The starting design is a helical minibinder of 63 residues. It lays its second and third helices across a largely hydrophobic set of strands on its target, a cupin domain-containing protein from Nonomuraea.

Target sequence: MPIVLSPEDVVSHDTDARRIWRLLTPETCGANLGAVAGLVAYKYRSPADEPPAGQLGEGHARAEFYYVTQGAGVVRTPAERLEIAAGQAFVIEAGIPHTIWSDQPDQPVLTFYVSLK

Starting binder sequence: MTPEEIEEIAREAFRRVGYEDDPLARTIIALIVAGARQLGMDREETERMARAFAEAYERYKRR

On the binder's second helix, Leu31 rests among the target's Leu24, Ala35, Ala37 and Val114. On the third, Phe53 meets an aromatic patch around the target's Phe65 and Tyr67, and at the end of the chain the binder's Arg63 forms a salt bridge with the target's Glu93. All structures and binding outcomes here come from computer prediction, and none has been measured.

## Phe53Ile

The binder's Phe53 touches the target's Phe65, Tyr66, Tyr67 and Phe112. Does Phe53Ile raise, lower or preserve binding?

It preserves predicted binding, and the starting design stays. Isoleucine keeps only the target's Tyr67 and Phe112. Elsewhere, binder Arg37 reaches target Pro2, while binder Leu39 leaves target Phe112. A smaller hydrophobic side chain seems adequate in this setting.

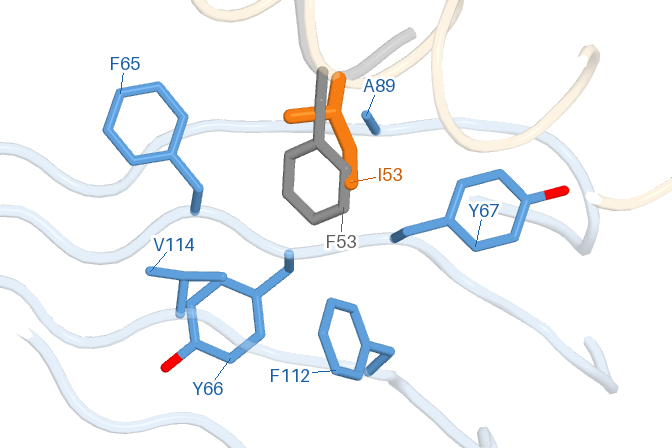
Phe53Ile beside target Phe65, Tyr67 and Phe112, with the old side chain in gray, the new one in orange and the target's residues in blue. These views use one predicted model apiece and draw its polar contacts as dashes; some don't hold up in repeat predictions, and the text doesn't count them.

## Leu31Phe

The binder's Leu31 lies against the target's Leu24, Ala35, Ala37 and Val114. How does predicted affinity change with Leu31Phe?

Predicted affinity rises, making this variant the best design so far. The ring keeps those neighbors and adds the target's Leu33 and Val36. The small alanines probably leave a hollow that phenylalanine fills more completely than leucine.

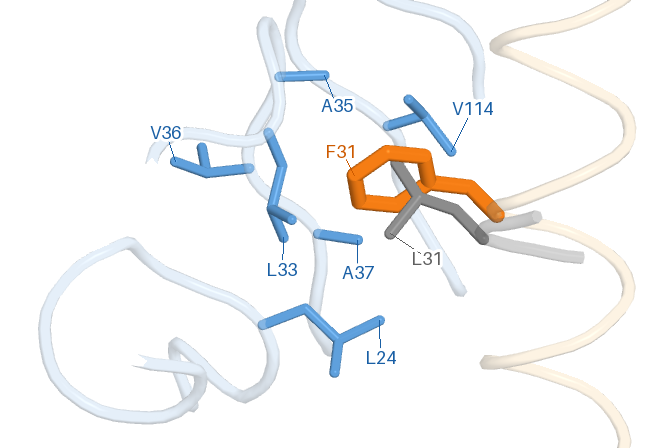
Leu31Phe among target Leu24, Leu33, Ala35, Val36, Ala37 and Val114.

## Gly35Ala + Gln38Glu + Met49Leu

In the binder, Gly35 grazes target Phe112, Gln38 touches target Leu5, Leu23 and Leu24, and Met49 leans on target Tyr67. Does Gly35Ala + Gln38Glu + Met49Leu compromise binding relative to the best design so far?

Yes, predicted binding suffers badly, and the mutations are dropped. The variant cannot be placed reliably on the target. Crowding at position 35, charge at 38 or altered shape at 49 could each contribute, and this variant cannot separate them.

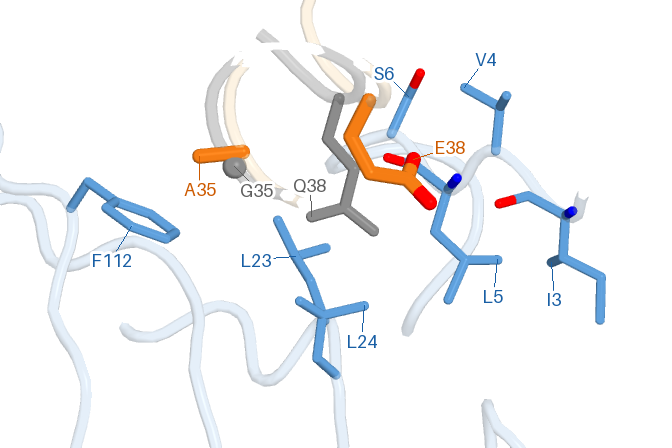
Gln38Glu and Gly35Ala, laid onto the earlier design's pose, near target Leu5, Leu23, Leu24 and Phe112.

## Ala52Ser

The binder's Ala52, on the third helix, sits against the target's Tyr67 and Ala89. Does Ala52Ser hurt binding?

Yes, it is predicted to hurt, so alanine stays. No trustworthy arrangement of the complex emerges to explain why. A hydroxyl may be costly to bury here, and serine also favors helices less than alanine does.

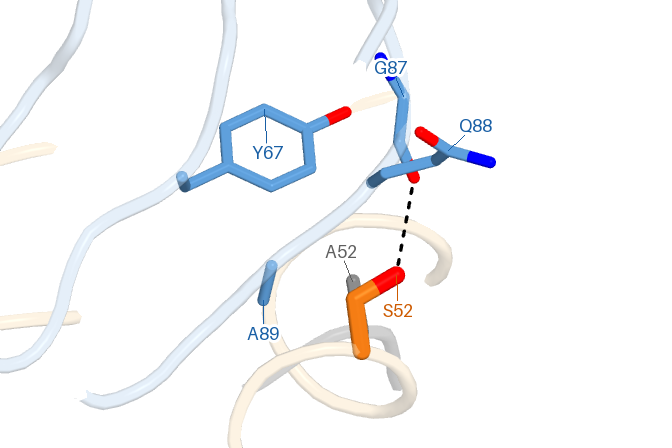
Ala52Ser near target Tyr67, Gly87, Gln88 and Ala89.

## Gln38Glu

Consider Gln38Glu alone, late in the second helix, where the glutamine touches the target's Leu5, Leu23 and Leu24. Does it raise, lower or preserve binding?

It lowers predicted binding and is set aside. Glutamate hydrogen-bonds to the backbone of the target's Leu5 and Ser6 and still touches Leu5 and Leu23, but loses Leu24. Those bonds probably fail to repay the cost of stripping water from a charge among leucines.

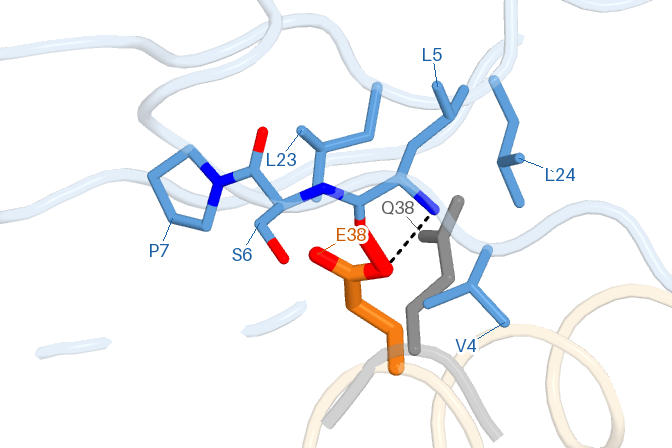
Gln38Glu beside target Leu5, Ser6, Leu23 and Leu24.

## Met49His

The binder's Met49 extends from the third helix to the target's Tyr67. What happens to predicted affinity with Met49His?

Predicted affinity falls sharply, and the mutation is discarded. The modelled complex is too uncertain to show new contacts. A polar imidazole may be a poor substitute for a greasy side chain on this aromatic surface.

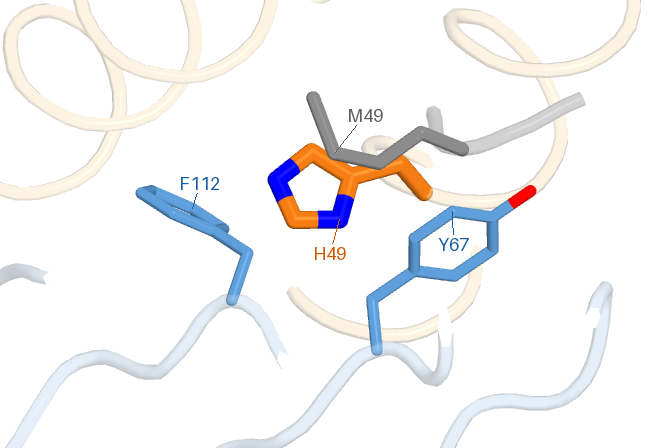
Met49His with target Tyr67 and Phe112.

## Ala56Val

Further along the third helix, the binder's Ala56 touches the target's Ala89 and Phe90. Does Ala56Val compromise binding relative to the best design so far?

No, it is a predicted improvement and is carried forward. Valine retains both contacts and reaches the target's Phe65 and Val91, while binder Arg48 meets target Gly87. The extra methyl groups likely fill spare hydrophobic space.

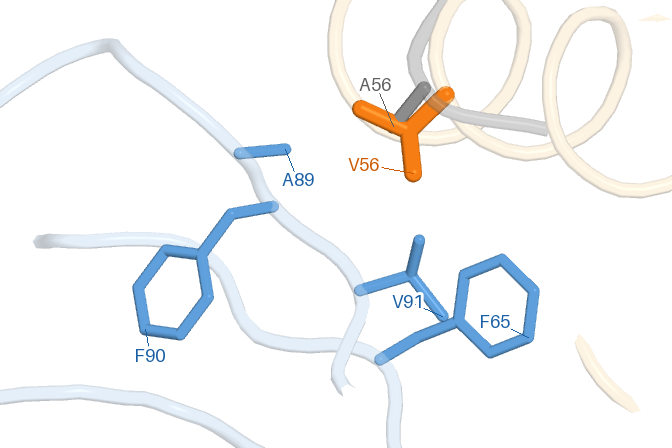
Ala56Val among target Phe65, Ala89, Phe90 and Val91.

## Met49Phe

The binder's Met49 still rests on the target's Tyr67. Does Met49Phe hurt binding?

No, it is predicted to help, and it joins the best design so far. The new ring touches both Tyr67 and Phe112 of the target, while the binder's Phe53 trades target Phe112 for Ala89 and Val114. Set beside the histidine result, this suggests that a ring suits this site when it is nonpolar.

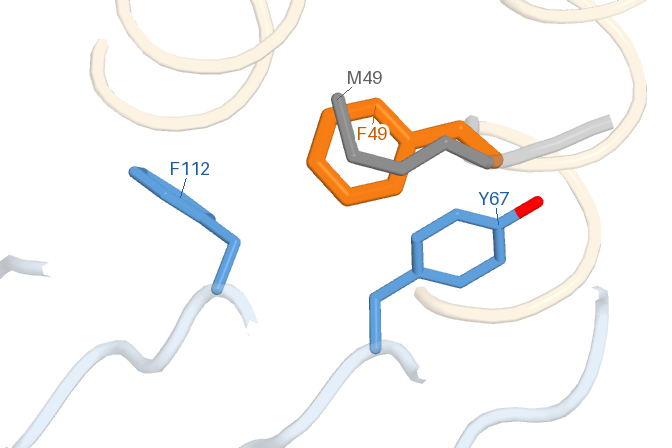
Met49Phe with target Tyr67 and Phe112.

## Arg37Lys

The binder's Arg37, on the second helix, lies against Val4 near the target's amino terminus. Does Arg37Lys raise, lower or preserve binding?

It lowers predicted binding greatly, so arginine remains. Lysine carries the same charge but finds no lasting contact with the target. Arginine's longer reach and flat tip may matter, although the lost contact hardly explains so large a drop.

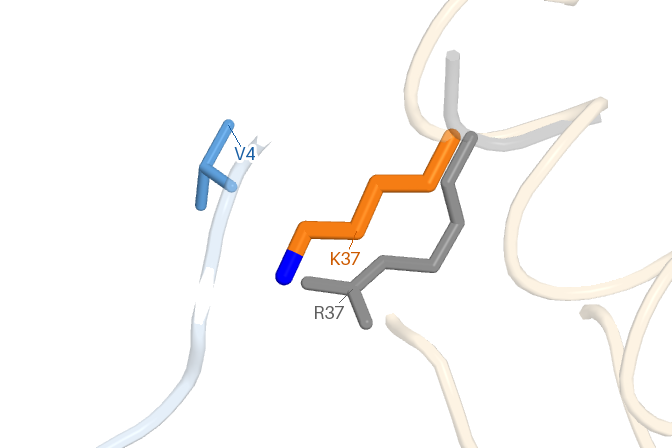
Arg37Lys near target Val4.

## Ala52Ser in a new setting

Now flanked by Phe49 and Val56, the binder's Ala52 touches the target's Tyr67. How does predicted affinity respond to Ala52Ser here?

Predicted affinity falls steeply, and alanine is kept. Serine still touches target Tyr67. The binder's Phe53 loses target Ala89, while its Thr27 gains contact and a backbone hydrogen bond with target Leu33. These shifts do not clearly account for the loss, but both serine variants suggest that position 52 tolerates a hydroxyl poorly.

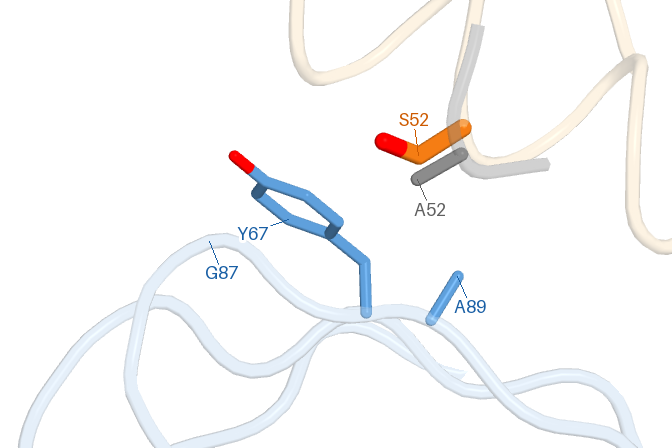
Ala52Ser beside target Tyr67, Gly87 and Ala89.

## Leu24Glu

The binder's own Leu24, early in the second helix, touches the target's Leu116. Does Leu24Glu compromise binding relative to the best design so far?

No, the two match in predicted binding, and the best design so far is unchanged. Glutamate only brushes target Leu116. This position probably lies at the rim of the interface, where a charge can stay in water.

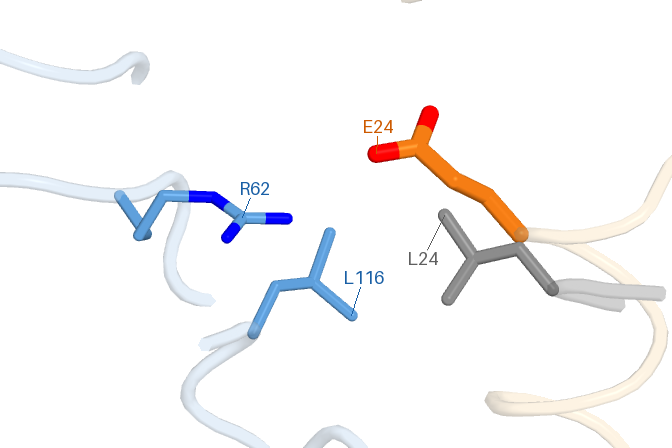
The binder's Leu24Glu near target Arg62 and Leu116.

## Phe53Met

The binder's Phe53 now contacts the target's Phe65, Tyr66, Tyr67, Ala89 and Val114. Does Phe53Met hurt binding?

Yes, it hurts predicted binding severely and is not adopted. Methionine holds on to target Tyr67 alone. Lost packing is a plausible cause, though the earlier tolerance of isoleucine suggests that the need for a ring depends on the surrounding residues.

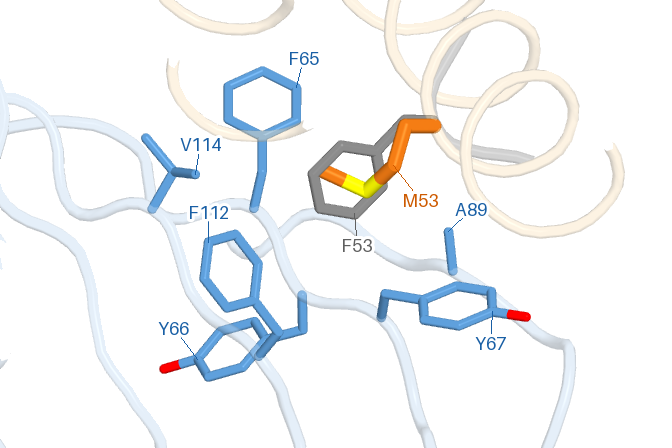
Phe53Met with target Phe65, Tyr66, Tyr67, Ala89 and Val114.

## Leu24Glu + Ile28Leu + Tyr57Phe

The binder's Leu24 touches target Leu116, while Ile28 on its second helix and Tyr57 on its third both meet target Phe65. Does Leu24Glu + Ile28Leu + Tyr57Phe raise, lower or preserve binding?

The combination raises predicted binding, and all three mutations are kept. Glu24 and Phe57 touch the same partners as their predecessors, and Leu28 spans the target's Phe65, Val114 and Leu116. Leu24Glu alone was neutral, so the gain may come from leucine's wider reach, the removal of tyrosine's hydroxyl, or the mutations acting together.

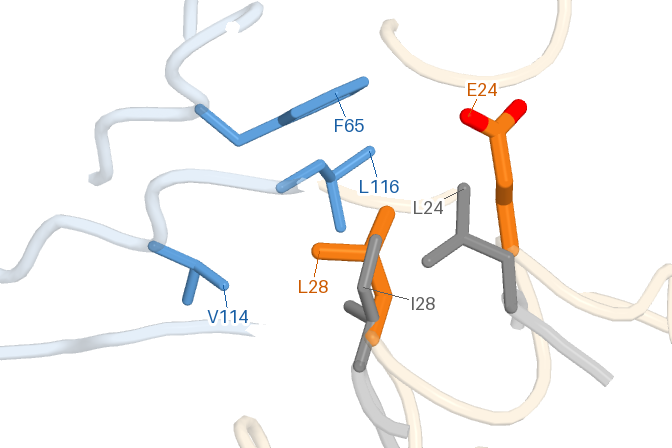
Ile28Leu and Leu24Glu beside target Phe65, Val114 and Leu116.

## Phe53Glu

In this updated design, the binder's Phe53 still lies among the target's Phe65, Tyr66, Tyr67, Ala89 and Val114. What does Phe53Glu do to predicted affinity?

Predicted affinity falls, and phenylalanine stays. Glutamate hydrogen-bonds to the backbone of target Tyr67 and touches Ala89, but the ring's other contacts vanish, and binder Leu28 loses target Leu116. The bond is probably poor compensation for placing a charge on a hydrophobic patch.

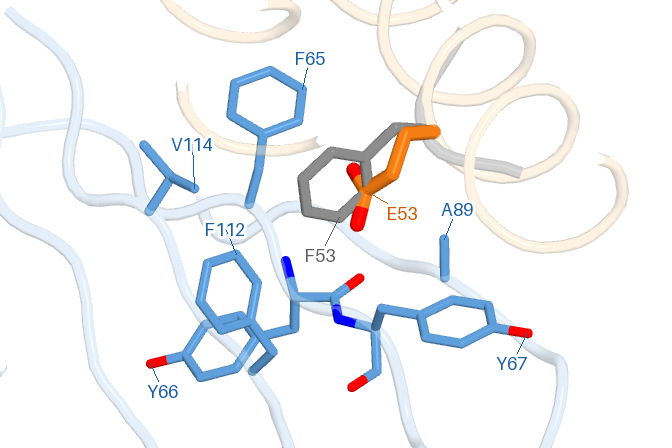
Phe53Glu among target Phe65, Tyr66, Tyr67 and Ala89.

## Glu45Gln

The binder's Glu45, early in the third helix, makes only glancing contact with the target's Tyr67. Does Glu45Gln compromise binding relative to the best design so far?

No, predicted binding is about level, and the mutation is not taken up. Glutamine likewise just skims target Tyr67, so the charge at this outlying position seems to matter little.

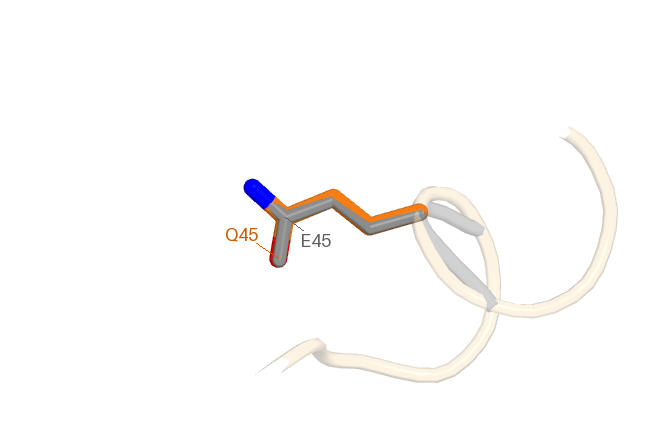
Glu45Gln, with no target residue close enough to be drawn.

## Gln38Ile

The binder's Gln38 now hydrogen-bonds to the backbone of target Leu5 and touches target Leu23. Does Gln38Ile hurt binding?

No, it helps in the prediction, and this variant becomes the best design so far. Isoleucine gives up the hydrogen bond and nestles against the target's Leu23 and Leu24. Together with the glutamate result, this suggests that the site rewards hydrophobic contact more than polar bonds to the nearby backbone.

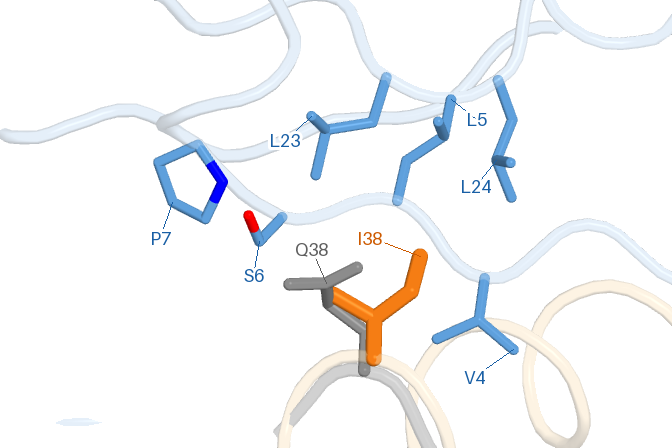
Gln38Ile beside target Leu5, Leu23 and Leu24.

## Phe31Ile + Ala34Ser + Arg48Phe

The binder's Phe31 touches the target's Leu24, Leu33, Ala35, Val36, Ala37 and Val114. Binder Ala34 grazes target Leu24, and binder Arg48 lightly meets target Tyr67 and Gly87. Does Phe31Ile + Ala34Ser + Arg48Phe raise, lower or preserve binding?

It lowers predicted binding, and none of the three is kept. Ile31 loses the target's Leu33, Val36 and Ala37 but gains Phe112. Ser34 brushes target Ile3 and Leu24, and Phe48 settles on target Tyr67 and Gly87. Elsewhere, the binder's Thr27 and Leu39 gain target Gly34 and Phe112 respectively, while its Met41 leaves target Tyr67. Losing the ring at position 31 is a plausible cause, given Leu31Phe, but the other mutations may share the blame.

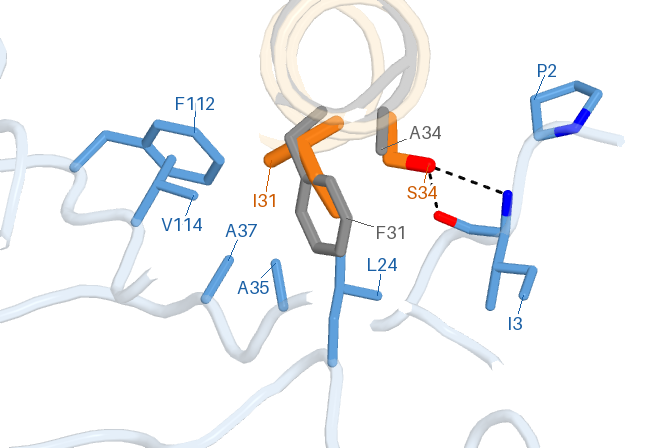
Phe31Ile and Ala34Ser near target Ile3, Leu24, Ala35, Phe112 and Val114.

## Thr27Asn + Leu28Phe + Phe53Trp

The binder's Thr27 skirts target Leu33, Gly34, Ala35 and Leu116. Binder Leu28 touches target Phe65, Val114 and Leu116, and binder Phe53 covers the patch around target Phe65 and Tyr67. How does predicted affinity change with Thr27Asn + Leu28Phe + Phe53Trp?

Predicted affinity drops a long way, and the variant is set aside. Asn27 only grazes target Leu116, and Phe28 loses target Val114. Trp53 swaps target Ala89 for Phe112 and hydrogen-bonds to the backbone of target Tyr66. The binder's Glu24 and Phe31 also lose target Leu116 and Val36 respectively. The larger side chains may nudge the second helix out of place, though no single mutation can be held responsible.

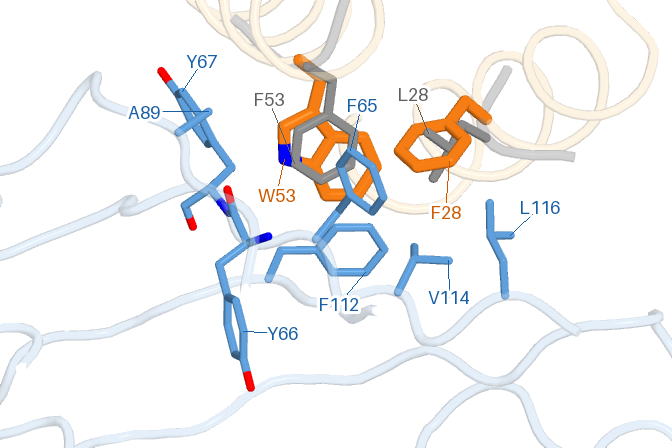
Phe53Trp and Leu28Phe among target Phe65, Tyr66, Tyr67, Val114 and Leu116.

## Phe53Met in a new setting

The binder's Phe53 still touches target Phe65, Tyr66, Tyr67, Ala89 and Val114, but since the earlier methionine variant the binder has acquired Glu24, Leu28, Ile38 and Phe57. Does Phe53Met compromise binding relative to the best design so far?

No, predicted binding is about the same this time, and phenylalanine is retained. Methionine now touches target Phe65 as well as Tyr67. Better packing nearby may make the ring less essential, which suggests that a mutation's effect need not transfer between designs.

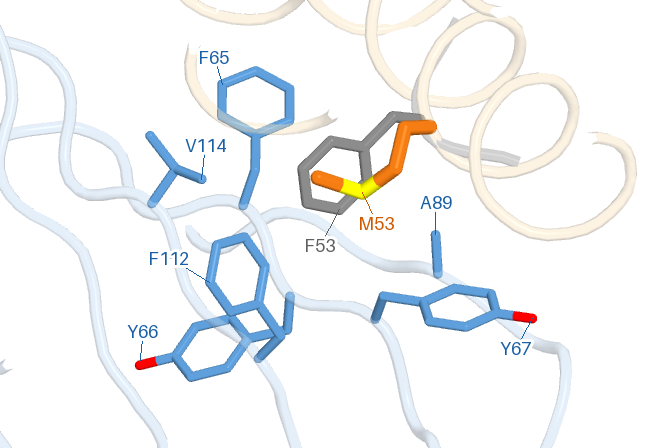
Phe53Met beside target Phe65, Tyr66, Tyr67, Ala89 and Val114.

## What the target wants

The best design overall carries Leu24Glu + Ile28Leu + Leu31Phe + Gln38Ile + Met49Phe + Ala56Val + Tyr57Phe. It is predicted to bind far better than the starting design, and its interface is modelled with confidence.

Final binder sequence: MTPEEIEEIAREAFRRVGYEDDPEARTLIAFIVAGARILGMDREETERFARAFAEVFERYKRR

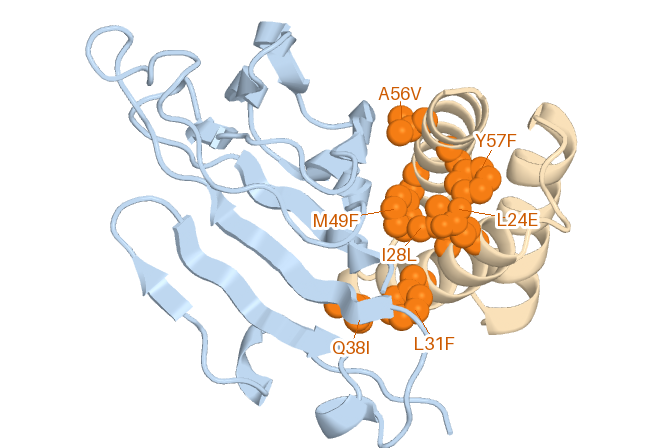
The whole final complex, with the target in pale blue, the binder in pale orange and the side chains that differ from the start as orange spheres.

The predictions favor closely fitted hydrophobic side chains along both contacting helices. On the binder's second helix, that means phenylalanine at 31 over the target's Ala35 and Ala37, and isoleucine at 38 against the target's Leu23 and Leu24. On the third, it means phenylalanine at 49 beside target Tyr67 and Phe112, alanine at 52, and valine at 56 reaching target Phe65 and Val91. Binder position 53 does best with a hydrophobic residue, phenylalanine being the most dependable. The binder's Leu28 and Phe57 also meet target Phe65, though their support comes only from a combined variant.

The predictions argue against glutamate at binder positions 38 and 53, histidine at 49, serine at 52, and lysine in place of Arg37. They are more forgiving at the edges, where positions 24 and 45 accept a change of charge. On this surface they favor filling nonpolar space over adding hydrogen bonds to the target's backbone.